The starting design is an 87-residue minibinder that lays its second helix across a DUF1801 domain-containing protein from an unclassified Chryseobacterium.

Target: MEQYNPFVDEYIEKSQEFAQPILAHIREVVHEVCPEIEEAIKWKFPTFMYKGKILCSMVSFKAYCSMGFWLHDDMKTIKNLETDVEKTNMFSLGKITKLEDLPSKPLLKKIILEAVELTEMGVKLKKASPSKVEIEVPDYFQKV

Starting binder: HRELTLEEIVREVIDELMKVPIEEYLFVAPNLLARHAQRNSNLTAEIVEDFMDIREEVLDEFEEAGIEDKEKIKKELTKRLNEYIAQ

Modelled complex:
């Protein structure tokens, strides 16, 4: 279990100079909002894990960075940001070439917090039905 | 809205990938599949991982061959993902 993964350090170090402060800031804010966050590399890019689930990930390309949230479609804070970001680009926060392209730190914290809360809701629902009791009842009422 | 078949999901994902540069496929595809998995119970976590592995293999092969042709990548992705589904 690694809250700070050295392979994410390497990823940031190998990215373009413009991207390094952007990726470091994203990483910092994620850890501030979610002290229990764990870092992984999945499919060649840094991925932030919370309670065994992917919360979000970040990526650096030659000319820009981006951030993606796993629960993007359920996140009101992302939908309220910009219409074009939600419609034309699968990058939750758009193309980021400088720190100023990110949402403000307070807003970025709100966005990350919503992802944490949605993830916690999924975990709570799972624990509320920990046995095999649900196997027999709900589907029969709906389908029959 | 209805749940999509795996073949329909593949078609939609690949159609969306054609709208972005090839370099973005590595990041965009997992996010598209995650969105589909939220709405389609047949797209299990295991299938998503297998789709991502197939995508990575195809992209690596085209990169090694020096081929940057979206239409050829689309054809090969479609072929391999549908072959996976048919098994």
């Amino acid at each position: 279990m690694e809250q700070y993964n050295p392979f994410v350090d390497e990823y940031i170090e190998k990215s373009q100079e413009f991207a390094q402060p952007i990726l470091a800031h994203i990483r910092e804010v994620v850890h501030e909002v979610c002290p229990e966050i764990e870092e992984a590399i999945k499919w060649k890019f840094p991925t932030f894990m919370y309670k065994g689930k992917i919360l979000c990930s970040m990526v650096s390309f030659k000319a820009y960075c981006s951030m993606g949230f796993w629960l993007h479609d359920d996140m009101k804070t992302i939908k309220n940001l910009e219409t074009d970001v939600e419609k034309t680009n699968m990058f939750s926060l758009g193309k980021i070439t400088k720190l100023e392209d990110l949402p403000s730190k307070p807003l970025l914290k709100k966005i990350i917090l919503e992802a944490v809360e949605l993830t916690e809701m999924g975990v709570k629902l799972k624990k509320a039905s920990p046995s095999k009791v649900e196997i027999e009842v709900p589907d029969y009422f709906q389908k029959v | 809205h209805r749940e999509l078949t795996l073949e329909e999901i593949v078609r939609e994902v690949i159609d969306e990938l054609m709208k972005v540069p090839i370099e973005e496929y590595l990041f965009v595809a997992p996010n598209l599949l995650a969105r589909h998995a939220q709405r389609n119970s047949n797209l299990t976590a295991e299938i998503v991982e297998d789709f991502m592995d197939i995508r990575e293999e195809v992209l690596d092969e085209f990169e090694e061959a020096g081929i940057e042709d979206k239409e050829k990548i689309k054809k090969e992705l479609t072929k391999r993902l549908n072959e996976y589904i048919a098994q």

On helix 2, binder Phe27 rests against target strand residues including Phe45 and Val59, while binder Arg35 and Arg39 pair with target Asp73. Helix 3 meets the target's Trp43–Lys44 loop.

All structures and binding effects here are computed, not measured. Each mutant alters the best binder so far, the parent, which stays unless expressly replaced.

## Mutant 1

Binder Glu23, Leu26 and Ala34 touch target Phe61, Lys44 and Trp70 respectively; binder Glu49 grazes target Trp43. Any binding penalty from p.Glu23Gln, p.Leu26Gly, p.Ala34Leu and p.Glu49Lys?

Prediction: Yes, a penalty. No reliable placement emerges, leaving the cause unclear, though glycine may loosen helix 2.

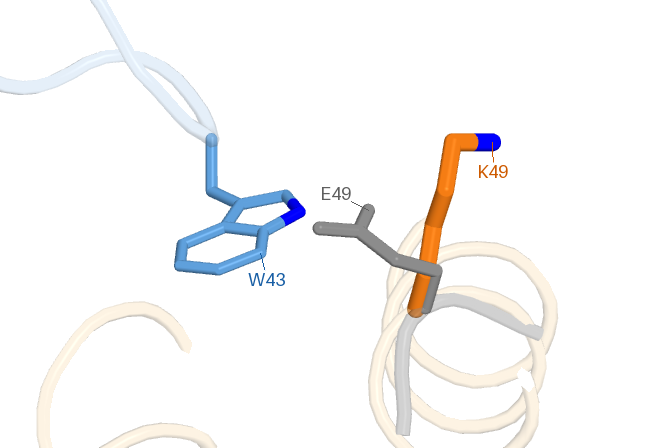
p.Glu49Lys near target Trp43, overlaid on the parent's pose, with the old side chain gray, the new orange and the target blue. These views use one predicted model apiece and draw its polar contacts as dashes; the text follows the consensus of the predictions, so the two can differ.

## Mutant 2

Binder Phe27 lies against target Phe45, Val59, Phe91 and their neighbours. What's the verdict on p.Phe27Leu?

Prediction: Unfavourable, with weaker binding and an uncertain pose. Leucine is hydrophobic too, but probably cannot cover this patch as a flat ring does.

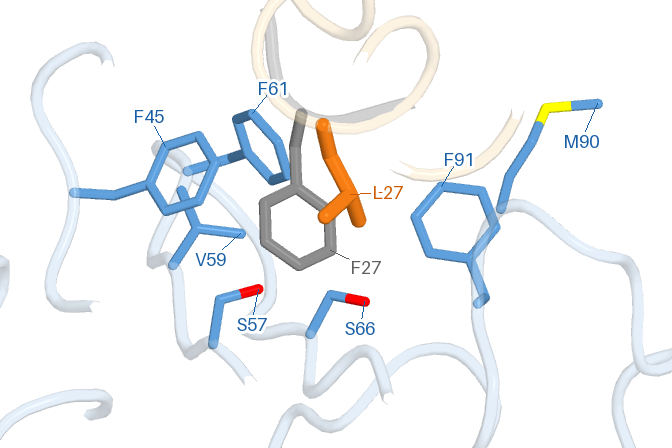
p.Phe27Leu among target Phe45, Val59 and Phe91.

## Mutant 3

Binder Pro30 touches target Trp43 and Phe45, binder Glu56 pairs with target Lys44, and binder Val20 and Ala45 lack lasting contacts. With p.Val20Ile, p.Pro30Trp, p.Ala45Met and p.Glu56Ile, would the binder hold more firmly?

Prediction: Yes, far more firmly; this becomes the parent. The pose shifts, and Trp30 spans target Trp43, Phe45, Ile54 and Trp70. Ile20 reaches target Met90, Met45 meets target Ile54 and Trp70, and Ile56 trades the salt bridge for target Trp43. Tryptophan plausibly fills an aromatic hollow, but its contribution is not isolated.

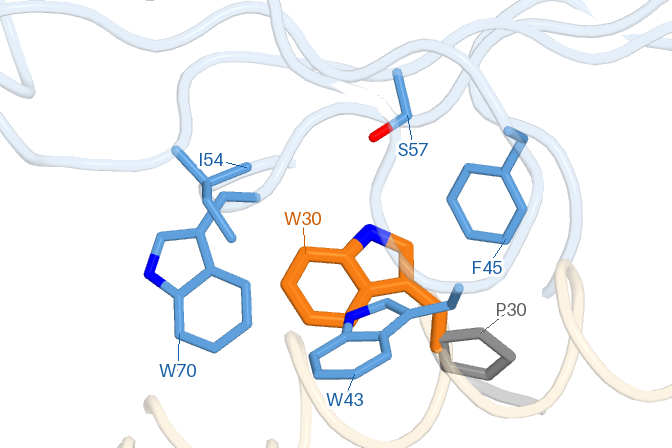
p.Pro30Trp among target Trp43, Phe45, Ile54 and Trp70.

## Mutant 4

Binder Trp30 occupies that hollow, Asn31 brushes target Met90, and binder Ala34 touches target Trp70. Any binding penalty from p.Trp30Glu, p.Asn31Asp and p.Ala34Ser?

Prediction: Yes, a large one. In a shifted pose, the new residues hydrogen-bond to target Ser57 and the Met90 and Trp70 backbones, respectively. These bonds probably cannot repay replacing a large ring with a charge among aromatics.

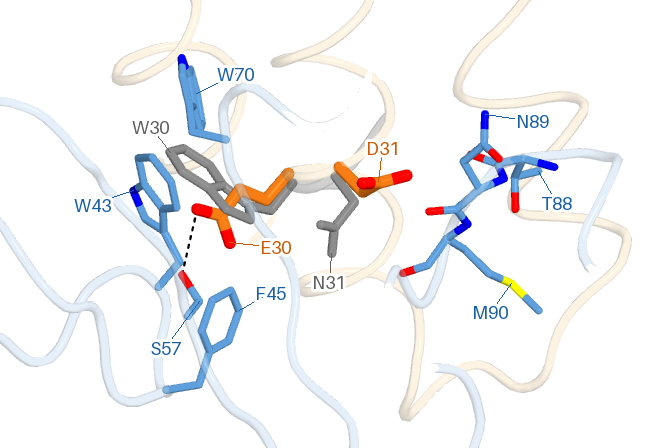
p.Trp30Glu and p.Asn31Asp near target Phe45, Ser57 and Met90.

## Mutant 5

Binder Glu16, on helix 1, touches target Met90; binder Glu49 and Ile56 touch target Trp43. What's the verdict on p.Glu16Ala, p.Glu49Asp and p.Ile56Glu?

Prediction: Favourable: binding improves, giving a new parent. The pose shifts, Ala16 loses contact, and Asp49 stays against target Trp43. Glu56 keeps that contact too and regains the salt bridge to target Lys44, a possible source of the gain.

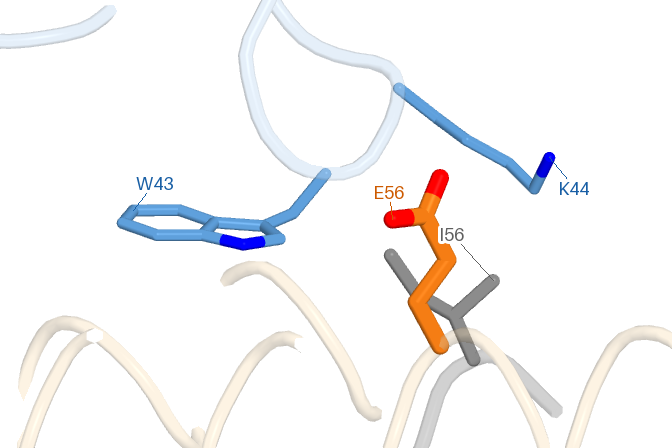
p.Ile56Glu beside target Trp43 and Lys44.

## Mutant 6

Binder Phe27's patch now also includes target Phe61 and Ser66. With p.Phe27Asn, would the binder hold more firmly?

Prediction: No, far less firmly, and without a dependable pose. A small polar amide likely suits this largely hydrophobic surface even less than leucine.

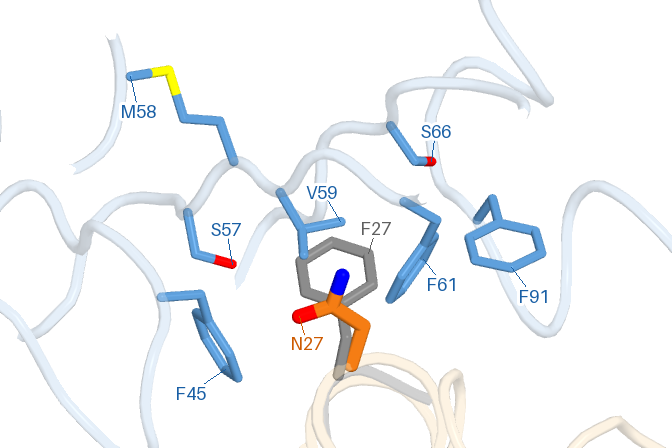
p.Phe27Asn overlaid on the parent's pose, near target Phe45, Val59 and Phe91.

## Mutant 7

Binder Met45, on helix 3, touches target Lys53 and Trp70. Any binding penalty from p.Met45Ala?

Prediction: None; it's a bonus, and this becomes the parent. Alanine retains only target Trp70. The contacts don't explain the gain, though a small side chain may fit more easily.

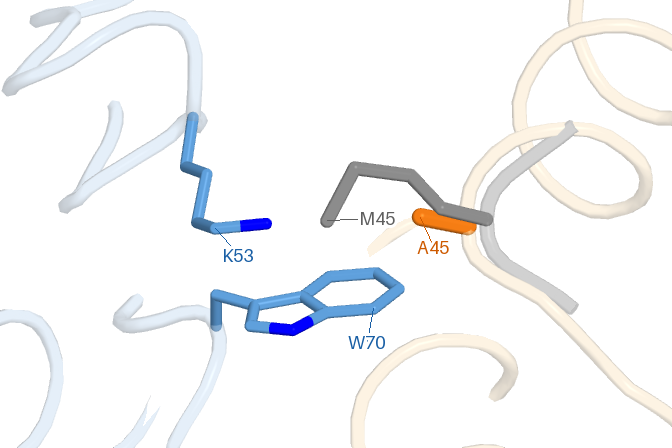
p.Met45Ala beside target Lys53 and Trp70.

## Mutant 8

Binder Leu26 touches target Lys44, binder Asp49 touches target Trp43, and binder Glu56 meets both. What's the verdict on p.Leu26Phe, p.Asp49Glu and p.Glu56Tyr?

Prediction: Unfavourable, with much weaker binding. Phe26 adds target Trp43 and Phe45, and Glu49 pairs with target Lys42. Target Lys44 loses its salt bridges to binder positions 56 and 60, gaining one to binder Glu63. Two added rings may crowd this loop.

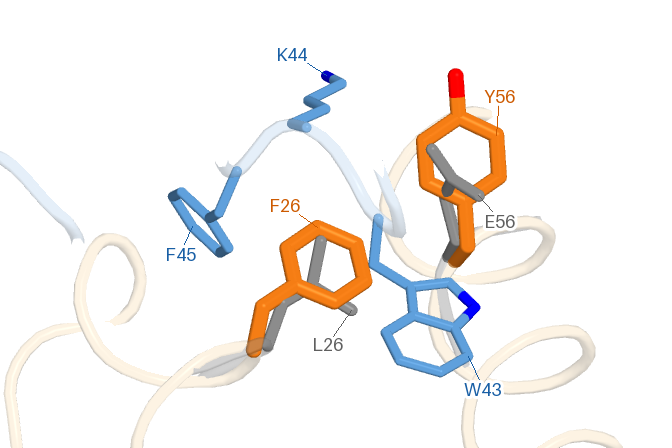
p.Leu26Phe and p.Glu56Tyr around target Trp43, Lys44 and Phe45.

## Mutant 9

Binder Glu23 leans on target Phe61. With p.Glu23Asp, would the binder hold more firmly?

Prediction: No, about as firmly as before. The shorter acid hardly reaches that ring, suggesting the contact matters little.

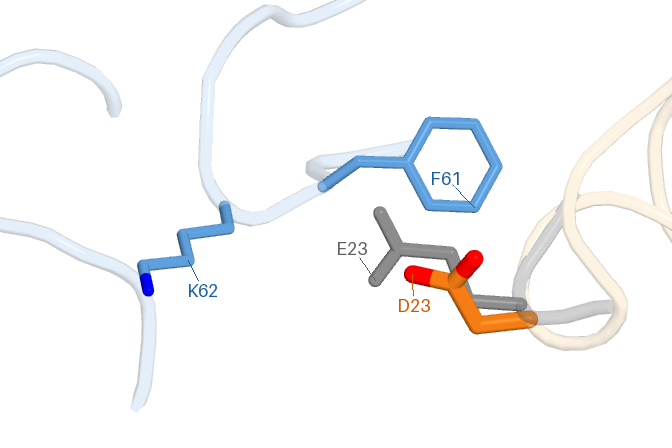
p.Glu23Asp near target Phe61 and Lys62.

## Mutant 10

Binder Ala34 touches target Trp70, whose backbone hydrogen-bonds with binder Gln38. Binder Arg35 pairs with target Asp73, and binder Met52 touches target Trp43. Any binding penalty from p.Ala34Leu, p.Arg35Met, p.Gln38Glu and p.Met52Lys?

Prediction: Yes, a heavy one, with no trustworthy pose. Removing a positive charge and adding a negative one near target Asp73 and Asp74 may contribute.

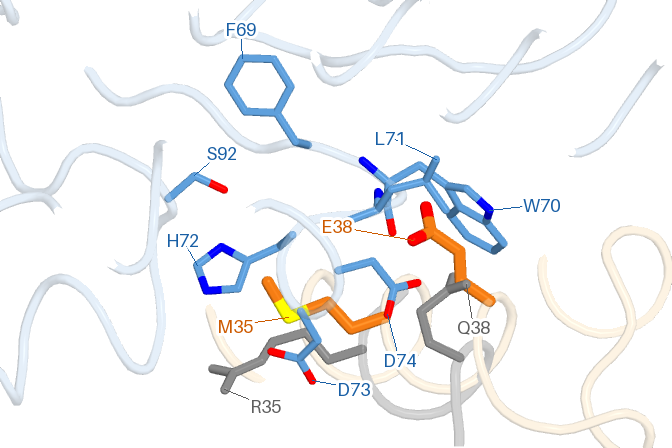
p.Arg35Met and p.Gln38Glu overlaid on the parent's pose, near target Trp70, His72 and Asp73.

## Mutant 11

Binder Leu26 and Asp60 meet target Lys44, binder Phe27 covers its patch, and Leu32 has no regular partner. What's the verdict on p.Leu26Tyr, p.Phe27Tyr, p.Leu32Met and p.Asp60Pro?

Prediction: Unfavourable, with much weaker binding. The pose shifts. Tyr26 hydrogen-bonds to the target loop's backbone, and Met32 reaches target Met90. Tyr27 hydrogen-bonds to target Ser57 and Gly68 but leaves Met58, Ser66 and Met67. Its hydroxyl may displace the ring, while Pro60 forfeits a salt bridge and may distort helix 3.

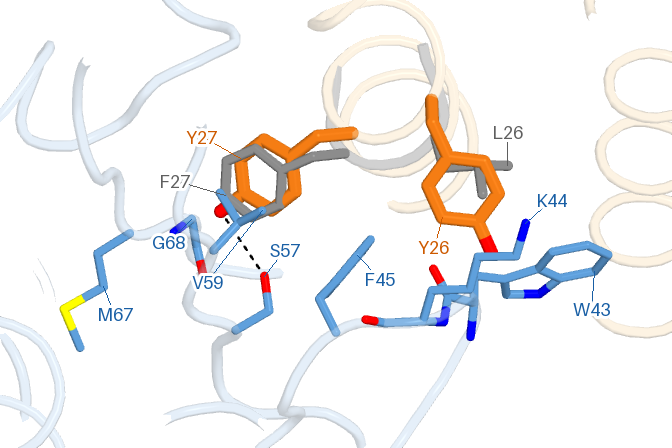
p.Phe27Tyr and p.Leu26Tyr near target Trp43, Lys44, Ser57 and Gly68.

## Mutant 12

Binder Glu24 hydrogen-bonds to target Tyr64, and binder Phe27 fills its patch. Binder Asn31 skims target Met90, and binder Asp60 pairs with target Lys44. With p.Glu24Ala, p.Phe27Gln, p.Asn31Asp and p.Asp60Asn, would the binder hold more firmly?

Prediction: No, far less firmly, with its placement unresolved. Losing the Phe27 ring is the leading suspect, given the single mutations there.

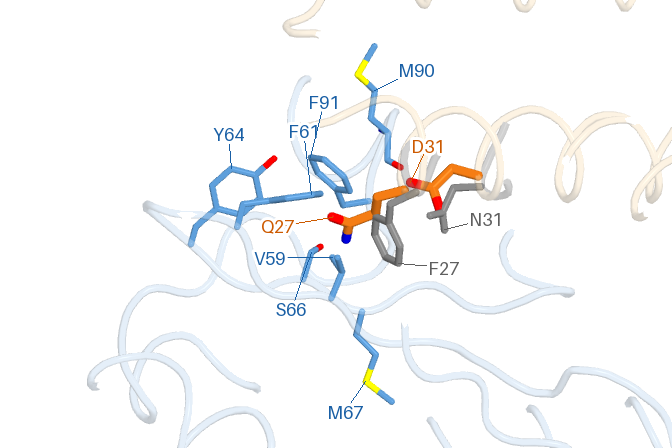
p.Phe27Gln and p.Asn31Asp overlaid on the parent's pose, near target Val59, Met90 and Phe91.

## Mutant 13

Binder Asp60 forms a salt bridge with target Lys44. Any binding penalty from p.Asp60Asn alone?

Prediction: Essentially none, and no bonus either. Asn60 hydrogen-bonds to the lysine instead. Binder Glu56's salt bridge also disappears, so these charge pairs seem dispensable here.

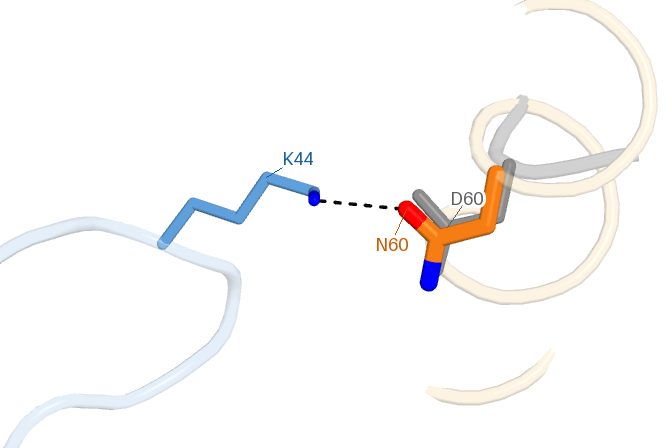
p.Asp60Asn beside target Lys44.

## Mutant 14

Binder Asp49 and Met52 flank target Trp43, and binder Asp60 meets target Lys44. What's the verdict on p.Asp49Ala, p.Met52Val and p.Asp60Trp?

Prediction: Unfavourable, with much weaker binding and no settled pose. Shorter side chains may uncover target Trp43, or the added bulk may fit poorly; the effects cannot be separated.

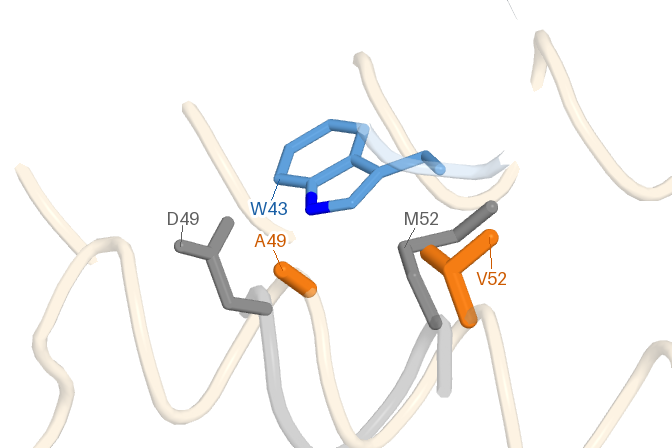
p.Met52Val and p.Asp49Ala around target Trp43.

## Mutant 15

Binder Leu26, Ala45 and Asp49 touch target Lys44, Trp70 and Trp43 respectively; binder Val28 touches target Met90 and Phe91. With p.Leu26Val, p.Val28Ser, p.Ala45Glu and p.Asp49Asn, would the binder hold more firmly?

Prediction: No, far less firmly. Val26 switches to target Phe45, Ser28 loses target Met90, and Asn49 keeps its partner. Glu45 gains a salt bridge to target Lys53, but reduced hydrophobic packing or extra bulk at 45 may outweigh it.

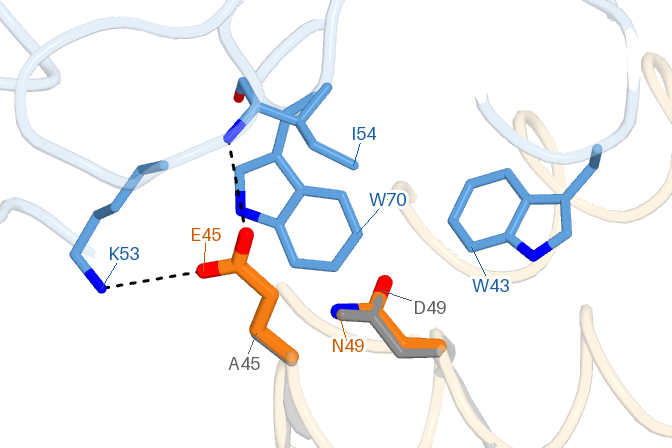
p.Ala45Glu and p.Asp49Asn near target Trp43, Lys53 and Trp70.

## Mutant 16

Binder Phe27 covers its patch while Leu32 remains unengaged. Binder Ala34 touches target Trp70, and binder Glu56 pairs with target Lys44. Any binding penalty from p.Phe27Tyr, p.Leu32Ile, p.Ala34Leu and p.Glu56Asp?

Prediction: Yes, a large one. Tyr27 again trades packing for hydrogen bonds, Ile32 reaches target Met90, Leu34 keeps target Trp70, and Asp56 scarcely reaches target Lys44. The pose shifts and binder Trp30 loses target Phe45 and Gly68, suggesting both rings sit less well.

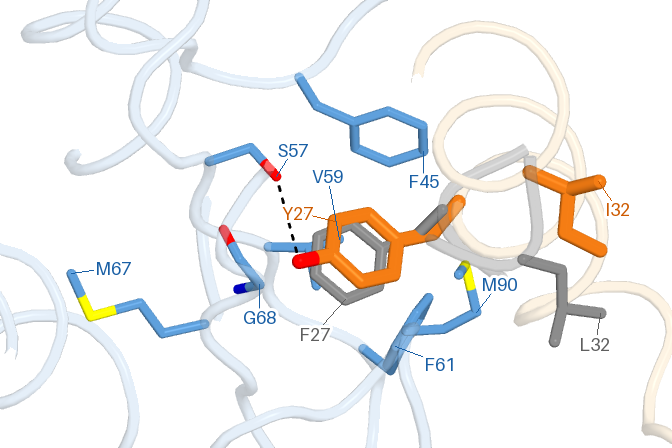
p.Phe27Tyr and p.Leu32Ile near target Ser57, Gly68 and Met90.

## What the predictions favour

Mutant 7 is the best overall, with a confidently modelled interface and far stronger predicted binding than the start. It retains p.Glu16Ala, p.Val20Ile, p.Pro30Trp and p.Glu49Asp.

Final binder: HRELTLEEIVREVIDALMKIPIEEYLFVAWNLLARHAQRNSNLTAEIVDDFMDIREEVLDEFEEAGIEDKEKIKKELTKRLNEYIAQ

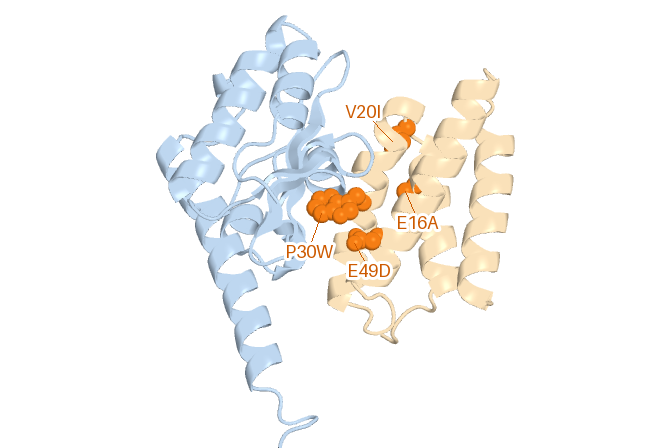
The final complex, target pale blue and binder pale orange, with side chains that differ from the start as orange spheres.

The predictions favour two rings on binder helix 2: phenylalanine at 27 against target Phe45, Val59 and Phe91, and tryptophan at 30 among target Trp43, Phe45 and Trp70. Evidence for the tryptophan comes only from combined mutations.

Around them, the favoured binder keeps alanines at 34 and 45 beside target Trp70, arginines at 35 and 39 facing target Asp73, and Met52 and Glu56 along the target's Trp43–Lys44 loop. Binder positions 23 and 60 tolerate conservative changes.

The predictions argue against smaller or polar replacements for Phe27 and against methionine at 45. Less certainly, they disfavour tyrosine at 27, an acid at 30, rings at 26 and leucine at 34. Added hydrogen bonds or salt bridges do not appear to compensate for disturbed hydrophobic packing.